# A helical minibinder on the surface of a glutathione S-transferase

This site on an alphaproteobacterial glutathione S-transferase mixes aromatic and aliphatic side chains with lysines, arginines and exposed loop backbone. A binder has to cover the greasy parts without burying charged or polar groups that it cannot partner. The starting design was a 73-residue minibinder with three helices.

Target sequence: MKLFAHPGASSLSVHILLRETELPFELEIVNATEKVRAFGGDYRQINPRGMVPALELEDGTILTENLVIAQYLCDTAGRTDLMPAAGTKERYEVMEWQSFIATELHKATSPLFWPLDEGAKSFVRKRLFGKYRVVDDALQGGPFLTGNHFTAADAYLFPILSWALFFNLELSEFPNIRGFLHRMGKRPSVLNALKAEGKGLVTILREESEAQRFETGSPTDRALNDHGLEANLG

Starting binder: SSFDDIINAQLAPLRHRIKVLQFVLEDDDDDDDDDDDDDDEIKELLKDYEDEYNKYAGMVSDDPDDALAGFFS

All structures, and all judgments of whether binding rose, fell or held, were computed rather than measured. Each variant was made from, and compared with, the best design so far, called the reference.

## Helices 1 and 2 along the target

Relative to the reference, R15→K did not alter the predicted association with the target. The pose shifted, but lysine at this helix 1 position leaned on target F166 as arginine had. Either side chain probably offers enough aliphatic stem for the ring. The mutation was not kept.

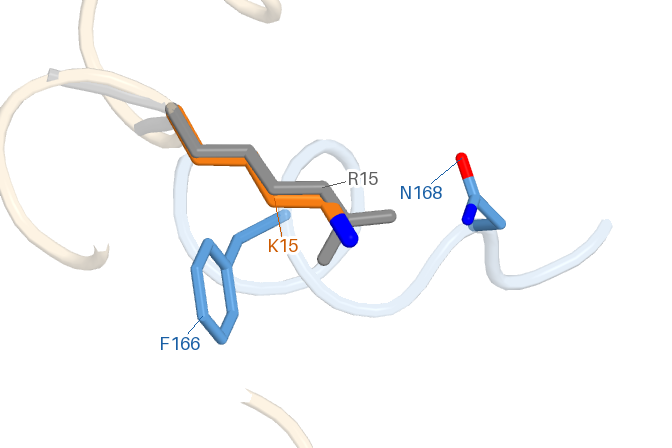
R15→K, with the old side chain gray, the new one orange, and target F166 and N168 blue. Dashes in these pictures mark polar contacts in a single prediction; the discussion ignores those that don't recur across predictions.

R15→Y/I42→M/E52→Q/G70→K produced unaltered binding in the model. Tyrosine stayed against target F166 and added a hydrogen bond to target N168, while methionine in helix 2 kept isoleucine's contacts with target K186 and L191. Position 52 left target K199 and only grazed target V202, and position 70 had no steady partner either way. Binder K19 lost target F166 as the pose shifted, so gains and losses may have cancelled. The reference stood.

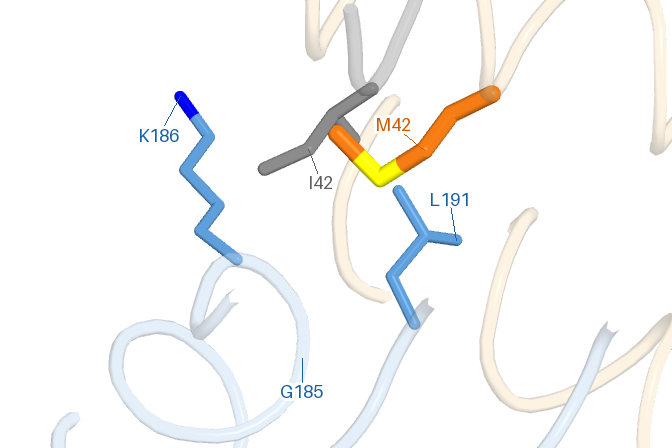
I42→M beside target G185, K186 and L191.

R17→K/E41→Y/D48→K/Y49→Q gave no change in predicted affinity. Binder R17 had hydrogen-bonded to the backbone of target E197 and G198. Lysine bonded instead to the backbone of target L194, a partner that position 49 lost on becoming glutamine. The salt bridges from positions 41 and 48 to target K195 and K199 disappeared, although the new tyrosine lay against target L191 and K195. Those bridges therefore seemed replaceable, but nothing was carried forward.

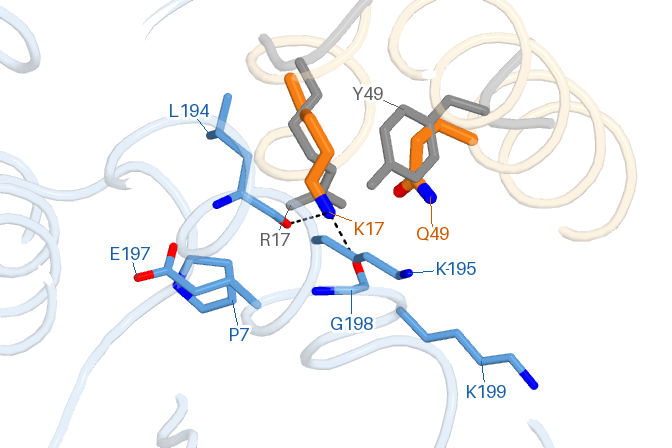
R17→K and Y49→Q near target L194, E197 and G198.

Against the reference, F3→L/P13→E/L14→V/F23→K was predicted to bind far more weakly, and was dropped. The complex could not be modelled reliably, leaving only the old contacts as clues. Binder F3 and L14 had hardly met the target, whereas P13 had rested on target P7 and L201, and F23 among target L165, R178, L181 and H182. Putting charge into those packed positions was plausibly costly, particularly lysine beside an arginine, but no single mutation could be blamed.

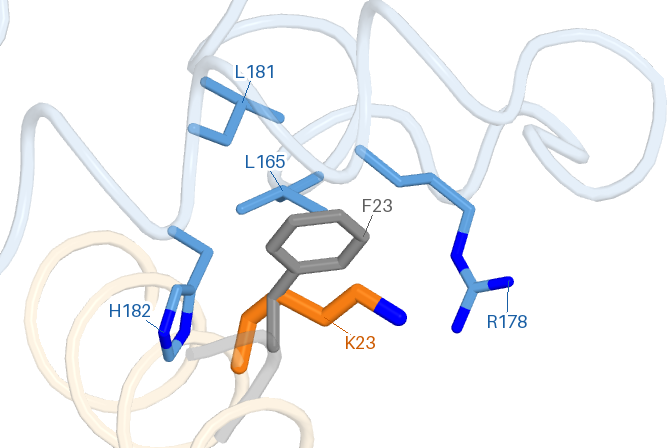
F23→K with target L165, R178, L181 and H182.

Put simply, Q10→M left the binder expected to stick just as before. Both side chains reached from helix 1 to target L201 and L205. Methionine is a natural partner for leucines, but it found no additional contact, and glutamine stayed.

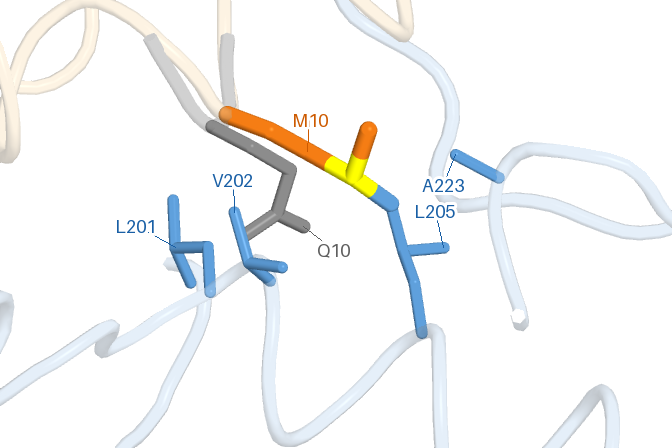
Q10→M near target L201, V202 and L205.

For the E52→D variant, the predicted strength of binding grew. The shorter helix 2 side chain exchanged target K199 for V202, and the pose shifted. Binder Q10 gained target I204, binder L11 gained target L205, and binder I6 moved from target L205 to E208. Binder K55 also ceased to crowd the like charge of target R206, although binder R17 lost its hydrogen bond to target G198. The benefit probably came from this reseating more than from aspartate's own contact. This variant became the reference.

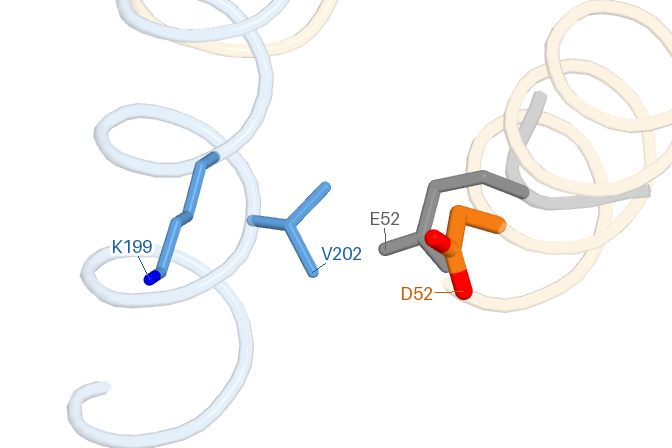
E52→D with target K199 and V202.

## The edges of the interface

K55→Y did not change the modelled association relative to the new reference. Neither side chain made steady contact from this helix 2 position. With lysine already clear of target R206, there was presumably no repulsion left to relieve, and it was retained.

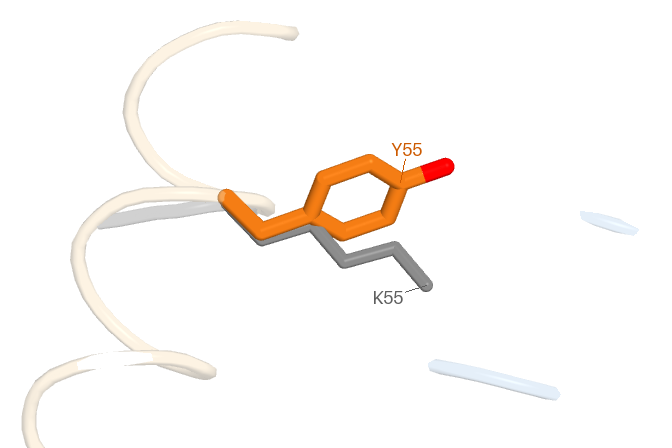
K55→Y, with no target residue close enough to be drawn.

What A69→K produced was unaltered predicted binding. Alanine in helix 3 had shared a backbone hydrogen bond with target F113, whereas lysine only brushed target T33 and E34. Binder G70 gained a backbone hydrogen bond to target H6, and binder F71 met target G8, suggesting a different but comparable seat for the helix end. The reference was unchanged.

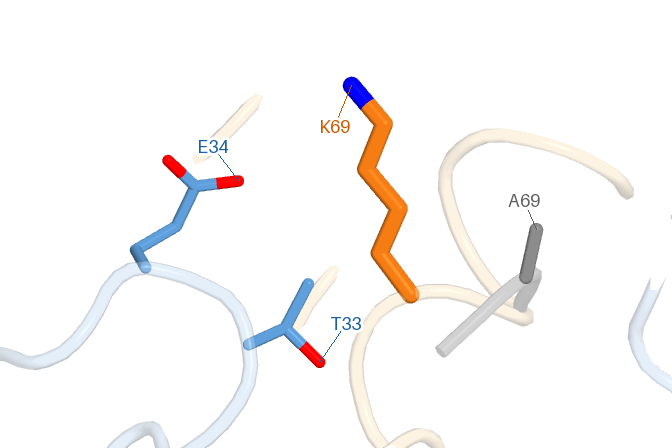
A69→K near target T33 and E34, with the old binder laid onto the new pose.

D28→E brought no change in computed affinity. The longer acid, in the loop after helix 1, lost its hydrogen bond and packing with target H182 but kept the salt bridge to target K186. The histidine contact apparently mattered little from this position. Aspartate stayed.

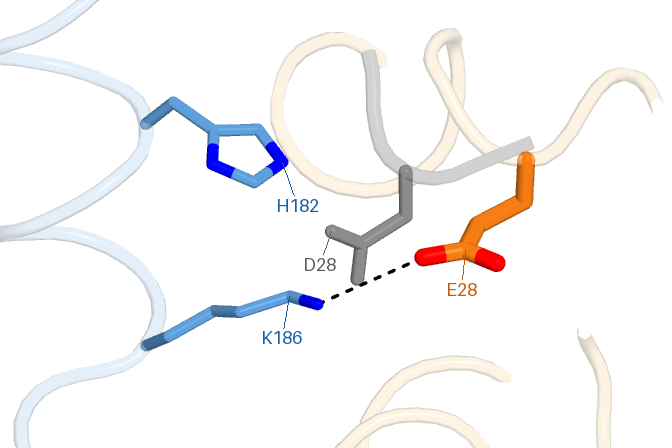
D28→E beside target H182 and K186.

## The aromatic patch and the binder's tail

Q10→M/H16→F/V24→S/D28→N was computed to be equivalent to the reference. Phenylalanine gave up histidine's hydrogen bond to target S162, but added target L12 and W163 to its packing against target G8, S162 and F166. Methionine additionally reached target N31. Serine kept only the backbone hydrogen bond to target H182, and asparagine lost hold of target H182 and K186. Extra nonpolar burial may have offset these losses. None of the mutations was kept.

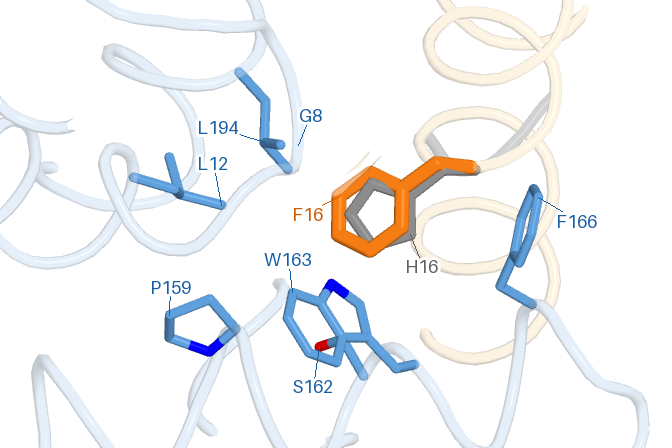
H16→F among target G8, L12, S162, W163 and F166.

A12→V/F71→M/F72→G/S73→Q made the binder stick more tightly in the prediction. Valine rested on target F166, which alanine had scarcely reached. In the tail, methionine took over target G8, F113 and F166 from binder F72, while the glycine backbone hydrogen-bonded to target S110. Where serine had made only glancing contact, glutamine bonded through its backbone to target S10 and H106, and through its side chain to the backbone of target A32.

Glycine's flexibility may have let the tail satisfy these polar groups while methionine kept the aromatic rings covered, although no mutation was tested alone. All four entered the reference.

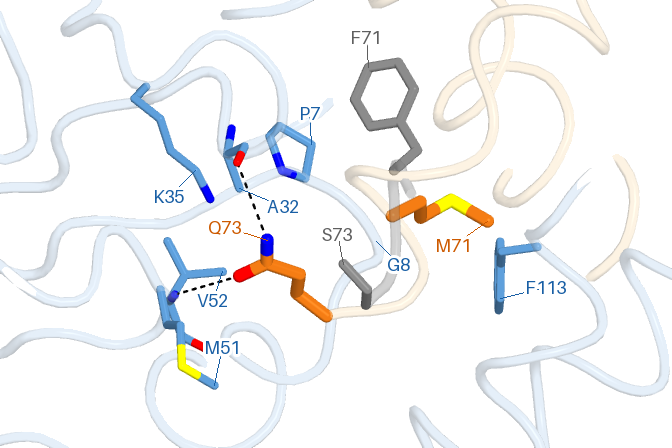
F71→M and S73→Q near target G8, A32, K35 and F113.

For L14→I/H16→S/D52→M/Q73→I, the predicted strength of binding shrank. Serine kept target F166 but lost target G8 and the hydrogen bond to target S162. The terminal isoleucine lost glutamine's hydrogen bonds and merely skimmed target A9 and W163. Position 14 remained marginal, while methionine spread across target L201, V202 and L205. The smaller residue at 16 and the released tail were both plausible causes, and the variant was set aside.

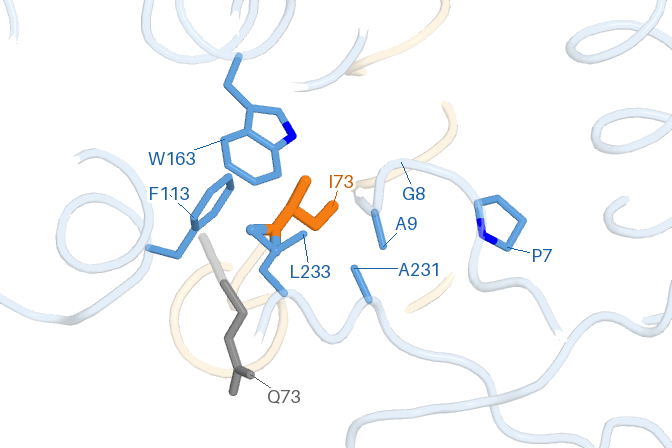
Q73→I near target A9, F113 and W163, with the old binder laid onto the new pose.

## The basic flank and the middle of helix 1

Relative to the reference, D38→E left the predicted association unchanged. Both acids, early in helix 2, only grazed target K186. The extra methylene bought no steady salt bridge, and aspartate was retained.

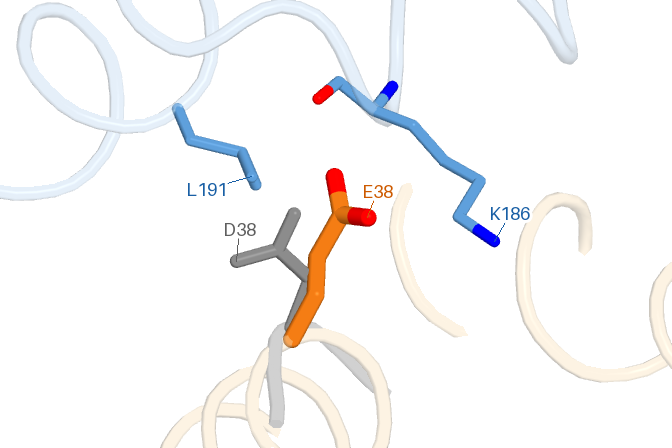
D38→E near target K186 and L191.

P13→I/K19→L/L45→F/Y56→R produced far weaker modelled binding. Leucine could not replace lysine's hydrogen bond to target N168, and also lost target F166. Binder Y56 had lain across target L205, R206 and S209, whereas arginine found no steady partner, perhaps repelled by target R206. Phenylalanine met target V202 in place of K195. Isoleucine kept proline's partners and added target H6, yet binder F3, I6 and Q10 all lost contacts, so its bulk may have displaced helix 1. These effects could not be separated, and the reference stood.

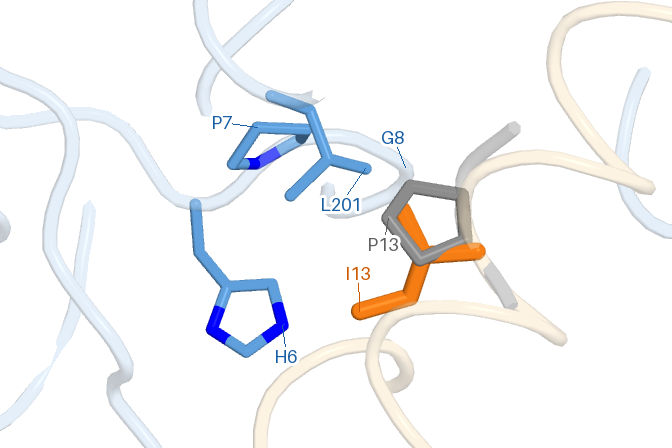
P13→I beside target H6, P7, G8 and L201.

P13→V/K19→R/E41→G/L45→Y gave a loss in predicted affinity. Valine held target P7 but not L201. Arginine stayed against target L165 and F166, its hydrogen bond moving from target N168 to the backbone of target F166. Glycine removed the salt bridge to target K195, although tyrosine hydrogen-bonded to that lysine. The start of helix 1 also changed partners, bringing binder D5 near the like charge of target E34. Because the bridge had been lost earlier without a net penalty, a disturbed helix 1 seemed the likelier explanation. The variant was not kept.

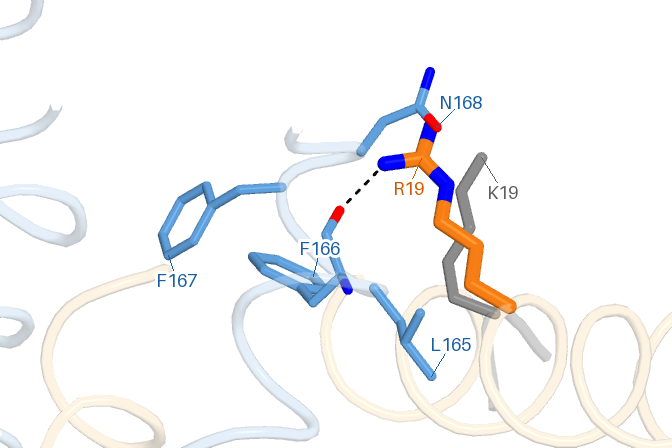
K19→R with target L165, F166, F167 and N168.

## The interface as a whole

The best design carried A12→V/E52→D/F71→M/F72→G/S73→Q. It was predicted to bind better than the starting design, and its interface was modelled with confidence.

Final binder: SSFDDIINAQLVPLRHRIKVLQFVLEDDDDDDDDDDDDDDEIKELLKDYEDDYNKYAGMVSDDPDDALAGMGQ

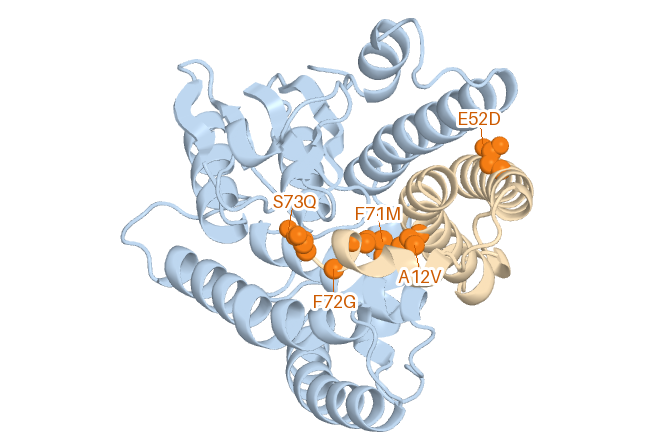
The final complex, with the target pale blue, the binder pale orange and the side chains that differ from the start as orange spheres.

The predictions favored a closely seated helix 1, with binder P13 against target P7 and L201, binder K19 reaching target F166 and N168, and binder F23 against target L165 and L181. Every variant that changed one of these positions fared worse, though always with other mutations present. Position 16 appeared to want a ring, either histidine or phenylalanine, while positions 10 and 15 accepted other long side chains.

On helix 2, the predictions favored a short aspartate at 52, the only gain traced to a single mutation, and probably tyrosine at 56. In the tail they favored methionine, glycine and glutamine at 71 to 73, introduced together with valine at 12, covering target F113 and F166 while hydrogen-bonding to the polar groups nearby.

Lengthening the peripheral acids offered no computed benefit. The changes to avoid, as far as combined mutations could show, were replacing the binder's proline at 13 or lysine at 19, shrinking position 16, placing positive charge at 23 or 56 beside the target's arginines, and exchanging the terminal glutamine for a branched hydrophobic residue.